Nanobody substitutions at the surface of AllR

Target, the bacterial HTH-type transcriptional repressor AllR: MDTTLLKGLNVLEAVARSRGARGVSELARELELTKSNVHRTLQTLTAAGYVRPGSAAGTYECTLKLFEMASGVVARIDVRQLADPFMQQLARLTKETIHLAILEGTDVIYLNKIESPQPVRAYSTIGGRAPAHCVASGKALLAWQGEALLQELPARLPSPTLRSIASRDALLEELTRVRRQGFAVNRGEWREGVGGVAAIVFDMHGMPVAAIGMSGPVERLRPASVRKYSQLVMEAALGLSRSLGYSQPGYPPVAAA

Starting binder, a nanobody (VHH): QVQLVESGGGLVQAGGSLRLSCAASGSIFDLLIMGWYRQAPGKQRELVAAIGFLGTTDYADSVKGRFTISRGNAKNTVYLQMNSLSVEDTAVYYCAASEGGPLLFGRRPAAPDYWGQGTQVTVSS

Structure prediction before any mutation:
């Protein structure tokens, strides 16, 4: 473990999250570091082009280097740009919160959302994370991971609610059902009272790249609604997959023999 | 309850064009997968084209590039534009609808929930 690098990244993140330039003493208190450590770190980050001195003495702010790096990363994610018309149509037809998510390790990251117009609704934050095994988008994404990767999950899983899937074996059974039916359902498994339905998006190579779905109060996710929403999210996922070049005759694809 | 009424069939010469219309009654039109089927004399009814809730389309190989399915949600109507017609396109054309299901997913063809009465298309050489 390189603790010097970790401290440097923590300083950079703290400056990046701030509305304005940050002072050395303030950062040292927040991060529980010495002023001399923080100052040395900021000088290194300045030399690397990540920060610059602010207008007030002893303060630092981020440069646009982080934006340039993130813009390159985001530009390689075609799915976000192509998803918007499908997400808009889902929002109109369901009146629920619509989201686009990708898998990062064992979490989903939300790339985009459209909030429900209803007063009682599910919410998420663009760039926010959730445990993949606790949300419909995550279960849809996990269902098309390789078996070896899924077996590396811990035998006991984090259980934020009493409805969460708490073991790897129970999750594997759920994912088999998701692969068969083409969609995943969450009923209060991440946040009590909130559920969702999501379907997997494939690229031109048939590789899983994202999940598109809806979230809302569990009271609005009765079986008839789940049947309707699953068809809508599957059509959106198929349409988005075709926009990415997916050309296989069926959706979801049949597992290779 | 959904009722489907086709129009626009008739006689046309080979190489010609027709536009079929299907008016749907009922408040759930936006939630229907709509399709056109056809049945030639002595043959089984076959899917020609389908269009989903979100406008995703699917076509039989025999009509790709010649036929276009579209929907006008404001008028609760689905259309089939048929170009470059040949005698092999002669059939009764049926409008069909499903409240969901496999028409656009390719893996589980199922009978539609609702059928129209059909409209004759005859292509003369």

Numbering is sequential along each chain, not an antibody scheme. The structures are computed and nothing is measured, so every effect on binding is a prediction.

The site combines a helical surface of AllR with a neighboring loop. At the start, the binder's CDR2 residues F53, L54 and T56 gather around target E235. In CDR3, binder F105 lies against target M234, E235, L238 and Y251, while binder R107 reaches the loop at target G250, P252 and V254.

Problem: What does G52->T + G55->D + T56->I do to the binder?

Solution: It brings a large predicted loss, and no reliable pose emerges. In CDR2, isoleucine cannot make T56's side-chain hydrogen bond to target E235, and replacing the glycines may crowd that glutamate. The effects cannot be separated.

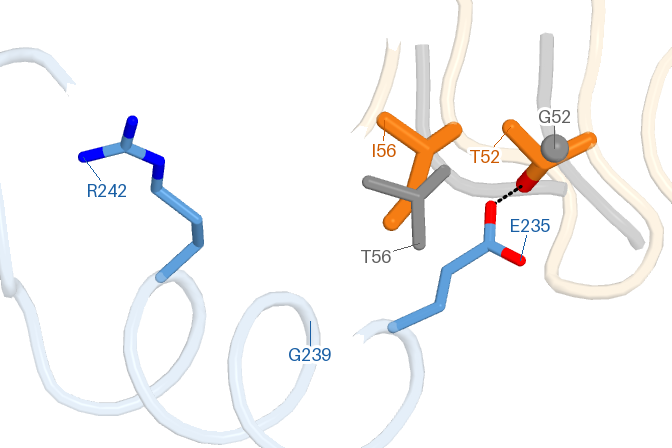
Binder T56->I and G52->T near target E235 and R242, with old side chains gray, new ones orange and target residues blue. Dashes in these pictures mark polar contacts in a single prediction; the description keeps to bonds found in a majority of the models.

Problem: How does G52->T + T56->I + A110->D fare?

Solution: The predicted loss is again large, with the binder's placement uncertain. A110 in CDR3 has no lasting target contact beforehand, so suspicion falls on the two CDR2 substitutions shared with the previous candidate.

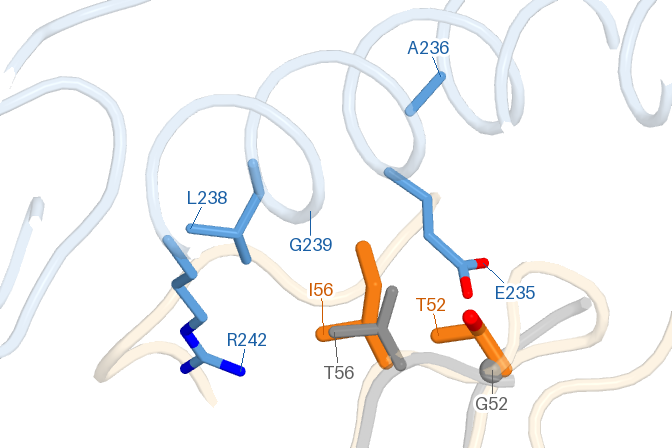
Binder T56->I and G52->T, overlaid on the earlier pose, near target E235, L238 and R242.

Problem: What follows from L103->R in CDR3?

Solution: A predicted gain makes this the best design so far. The leucine has no regular partner, whereas arginine hydrogen-bonds to the backbone of target R180. The binder also shifts, bringing its L32 against target Q231 and its L54 against target L232, so the new bond may be only part of the reason.

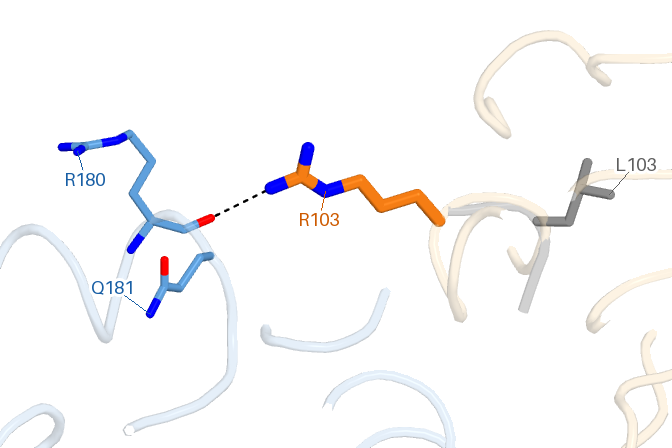
Binder L103->R near target R180 and Q181, with the old binder overlaid on the new pose.

Problem: What is the effect of D58->W + P102->F + G106->I?

Solution: The result is a predicted loss. Binder F102 finds contacts with target Q231, E235 and L238, and binder I106 only grazes the target. In CDR2, tryptophan removes D58's salt bridge to target R242, a plausible cost that this candidate does not isolate.

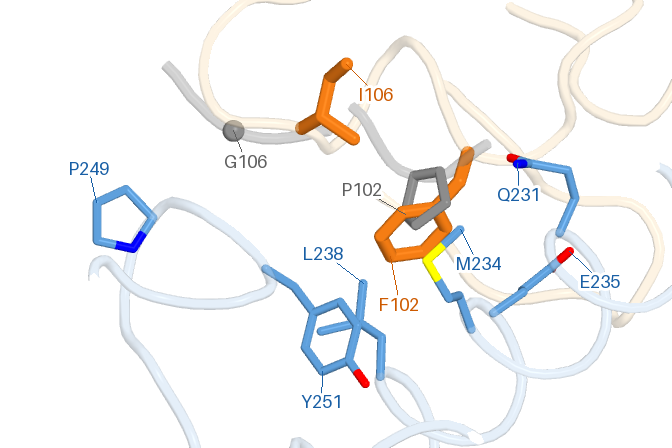
Binder P102->F and G106->I near target Q231, E235, L238 and Y251.

Problem: What happens when E99->R reverses a charge in CDR3?

Solution: The predicted gain is large, and R99 is carried forward. Its own contacts do not explain this, since a backbone hydrogen bond to target Q231 gives way to a glancing touch. The benefit may be indirect: binder P102 moves onto target Q181, and binder L104 settles against target M234 and E235.

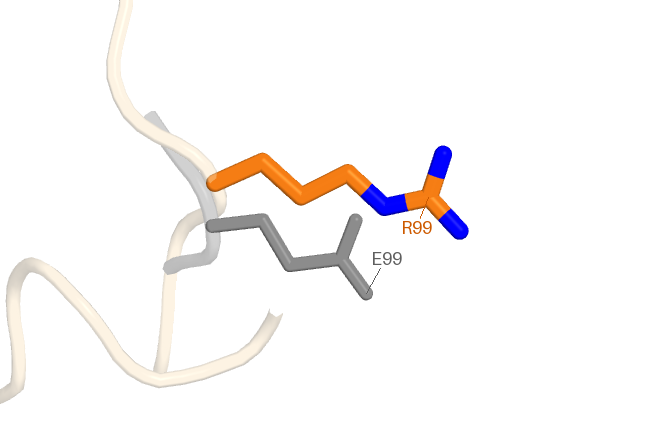
Binder E99->R, with no target residue near enough to show.

Problem: How does T57->Y + F105->Y + R107->L compare?

Solution: It shows a large predicted loss. Binder position 57 keeps its backbone bond to target R242, but the more polar Y105 leaves target L238, which binder L107 now meets. Binder T56 also loses a hydrogen bond to target E235. No single substitution can be blamed.

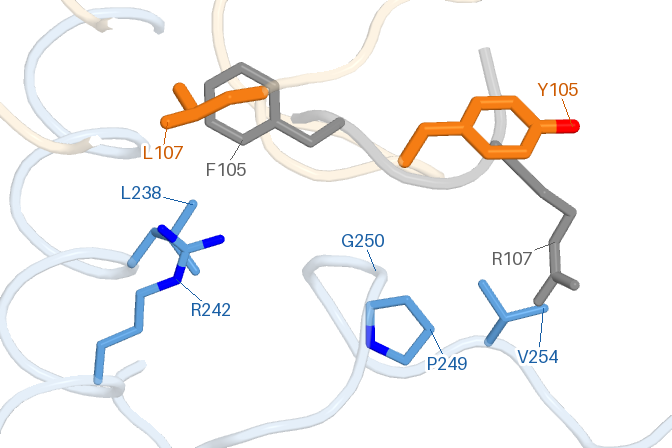
Binder F105->Y and R107->L near target L238, P249 and G250.

Problem: What does L32->F do in CDR1?

Solution: A large loss is predicted. The leucine rests on target Q231 and L232, while the ring finds no stable contact in this candidate. Binder F53 also loses target L93, and binder L54 loses target L232, suggesting that nearby packing is disturbed here.

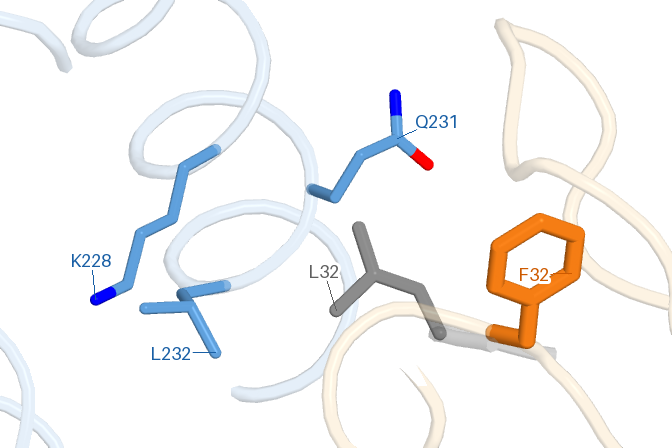
Binder L32->F near target K228, Q231 and L232.

Problem: What comes of R103->W?

Solution: This candidate suffers a large predicted loss. In the best design so far, R103 hydrogen-bonds to the backbone of target P252. Tryptophan instead bonds through its own backbone to target Q231, and binder P102 and L104 lose packing, as though the bulky ring rearranges CDR3.

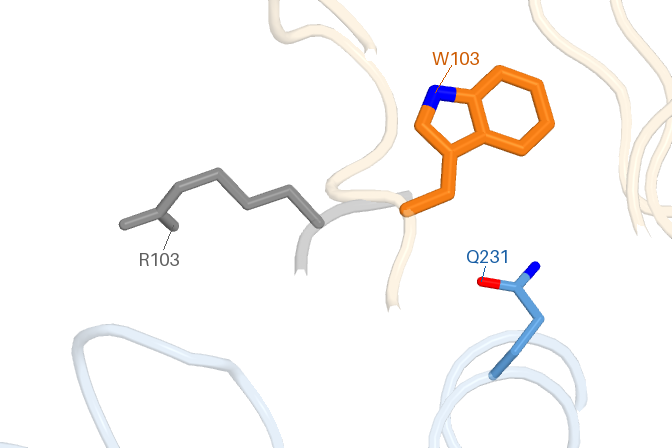
Binder R103->W near target Q231, with the old binder overlaid on the new pose.

Problem: And R103->K?

Solution: Lysine gives a predicted loss. It keeps the charge but drops the bond to target P252 and merely brushes target Y251. Arginine's reach and multiple hydrogen-bond donors seem to matter beyond charge alone.

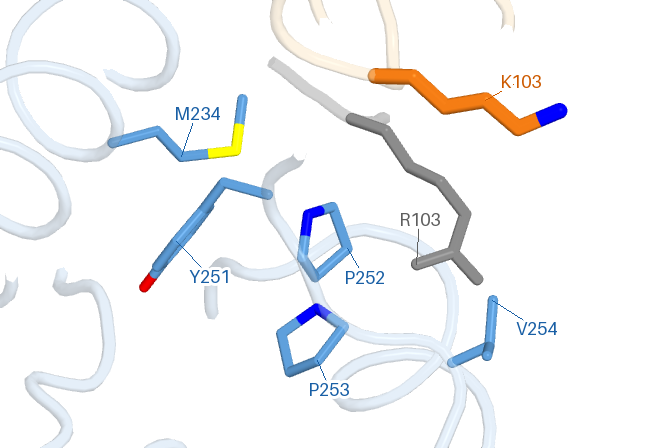
Binder R103->K near target Y251, P252 and V254.

Problem: Where does F53->A + L54->Y + G106->T lead?

Solution: It leads to a large predicted loss, with no dependable pose. Binder F53 and L54 together cover target L93, L232 and A236. Removing one ring and adding a more polar one next door probably spoils that hydrophobic fit, though the CDR3 substitution may contribute.

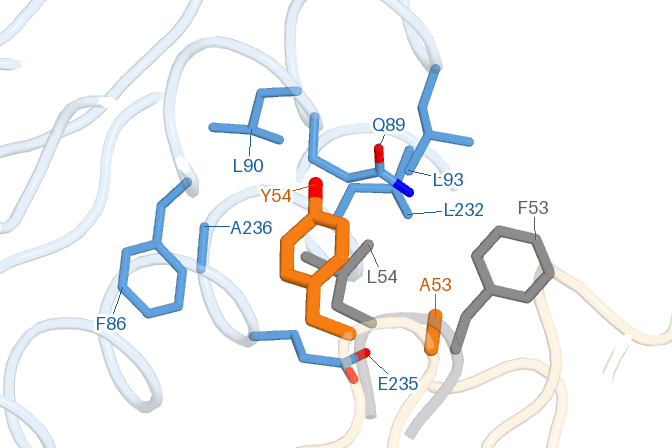
Binder L54->Y and F53->A near target Q89, L93, L232 and A236.

Problem: How does the design respond to L54->M?

Solution: It takes a large predicted loss. Methionine keeps leucine's partners and adds target L90 and L93, so the contacts do not explain the result. One possibility is that the more flexible chain costs more to hold in place.

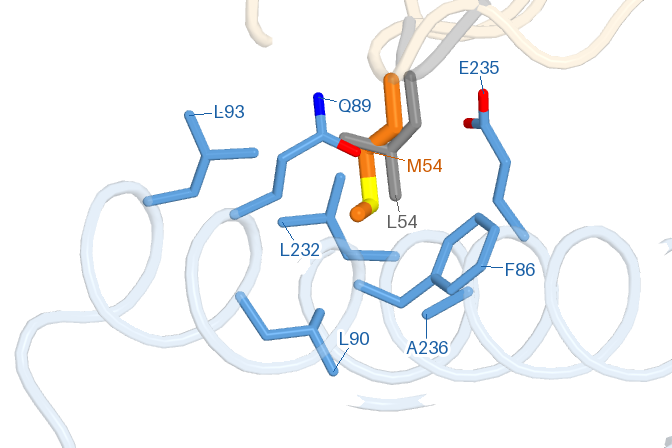
Binder L54->M near target Q89, L90, L93 and E235.

Problem: What about F53->L + L54->I + G106->D?

Solution: Together they produce a large predicted loss. The smaller binder L53 no longer reaches target L93, binder I54 trades target L232 for L93, and binder D106 has no consistent partner. Binder G55 loses its backbone bond to target E235. Shape may matter as much as hydrophobicity in CDR2, although the three effects are entangled.

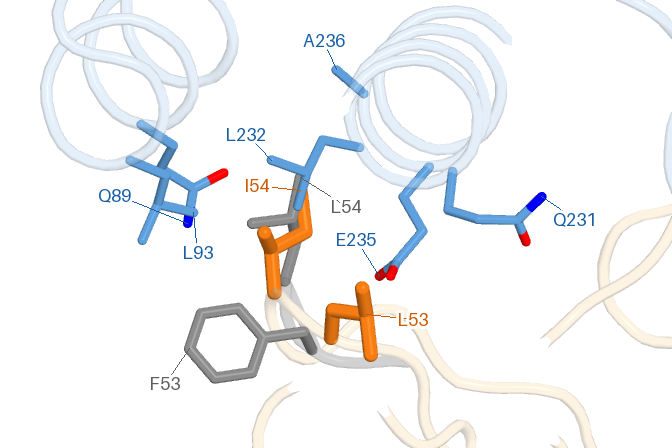
Binder L54->I and F53->L near target L93, L232 and E235.

Problem: What does P102->M change?

Solution: The outcome is a large predicted loss. Proline lies against target Q181, a contact that methionine does not keep. Binder G101 loses its bond to target Q231, and binder L104 leaves target M234 and E235. Proline's rigid ring may hold CDR3 in shape.

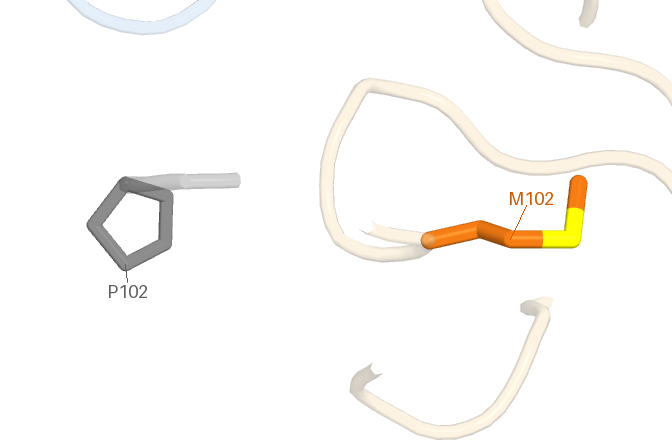
Binder P102->M, with the old binder overlaid on the new pose and no target residue near enough to show.

Problem: How does L54->P turn out?

Solution: A large predicted loss follows, and no convincing pose is found. Proline lacks a backbone hydrogen-bond donor and leucine's reach, so it could disrupt both bonding and packing around target E235.

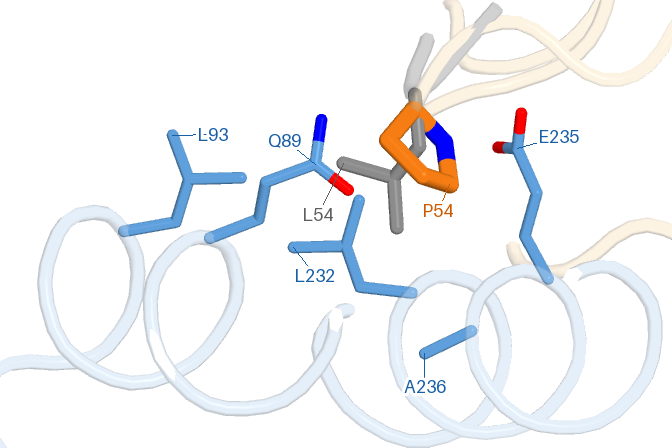
Binder L54->P, overlaid on the earlier pose, near target Q89, L232, E235 and A236.

Problem: What results from L32->F + R108->A + P112->Y?

Solution: There is a predicted gain, and all three enter the best design so far. Binder F32 now lies against target K228, Q231 and L232, while binder T56 adds packing with target L238. Neither CDR3 position holds a target contact before or after. Since L32->F alone gives a large predicted loss, one or both may help indirectly, perhaps by reshaping the loop to accommodate the ring.

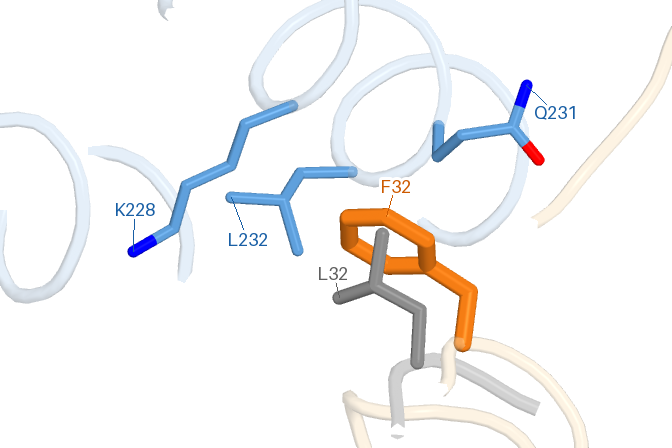
Binder L32->F beside target K228, Q231 and L232.

Problem: What is the consequence of L104->Q?

Solution: The predicted loss is large. Leucine nestles among target M234, E235, L238 and Y251 and shares a backbone-to-backbone hydrogen bond with Y251. Glutamine maintains none of this, probably because its polar amide suits the mostly hydrophobic patch poorly. Binder R99 also ends up near the like-charged target R227.

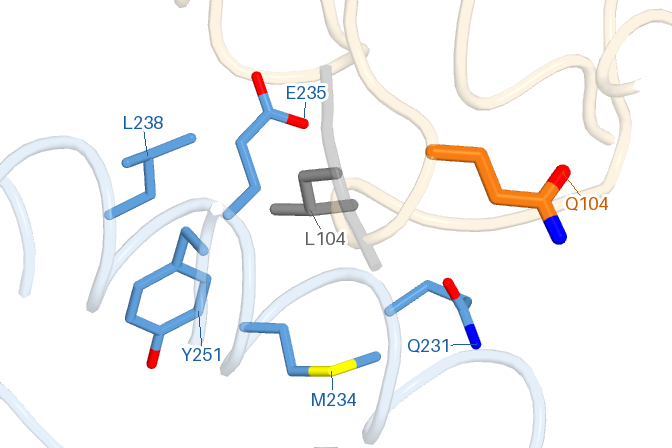
Binder L104->Q near target M234, E235, L238 and Y251.

Problem: How does T57->E in CDR2 compare?

Solution: Predicted binding is essentially unchanged, and T57 stays. Both residues bond to target R242 through their backbone, which may explain the tolerance. The added negative charge yields no modeled salt bridge.

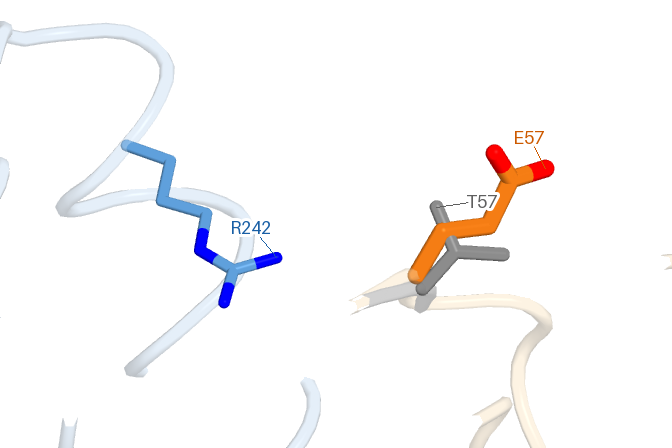
Binder T57->E near target R242.

The best design overall carries L32->F + E99->R + L103->R + R108->A + P112->Y. It shows a large predicted gain over the start, with a confidently modeled interface.

Its sequence: QVQLVESGGGLVQAGGSLRLSCAASGSIFDLFIMGWYRQAPGKQRELVAAIGFLGTTDYADSVKGRFTISRGNAKNTVYLQMNSLSVEDTAVYYCAASRGGPRLFGRAPAAYDYWGQGTQVTVSS

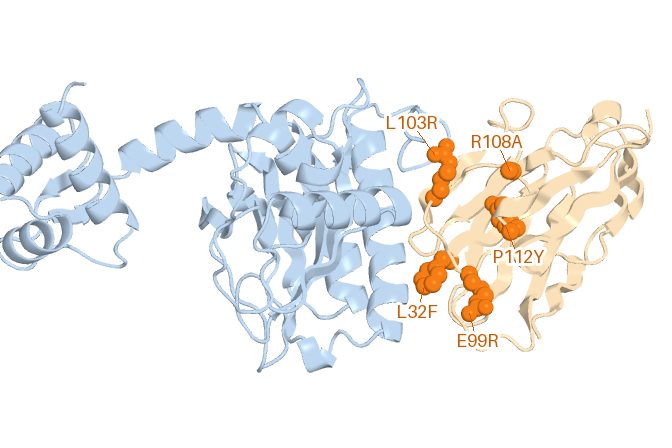
The whole final complex, with the target pale blue, the binder pale orange and side chains that differ from the start as orange spheres.

The predictions favor a binder whose CDR2 surrounds target E235 with hydrogen bonds, using an aromatic F53, a leucine at 54 and a hydroxyl at 56, with the glycines at 52 and 55 retained. In CDR3 they favor a rigid P102 against target Q181, an arginine at 103 reaching the backbone of target P252, and hydrophobic L104 and F105 around target L238. Binder R99 is favored despite little direct contact, and binder F32 only in the company of A108 and Y112.

They argue against a longer or backbone-constraining residue at binder position 54, replacing the proline at 102, lysine or tryptophan at 103, and a polar amide at 104. This target appears to prefer closely fitted side chains on loops that keep their backbone hydrogen bonds.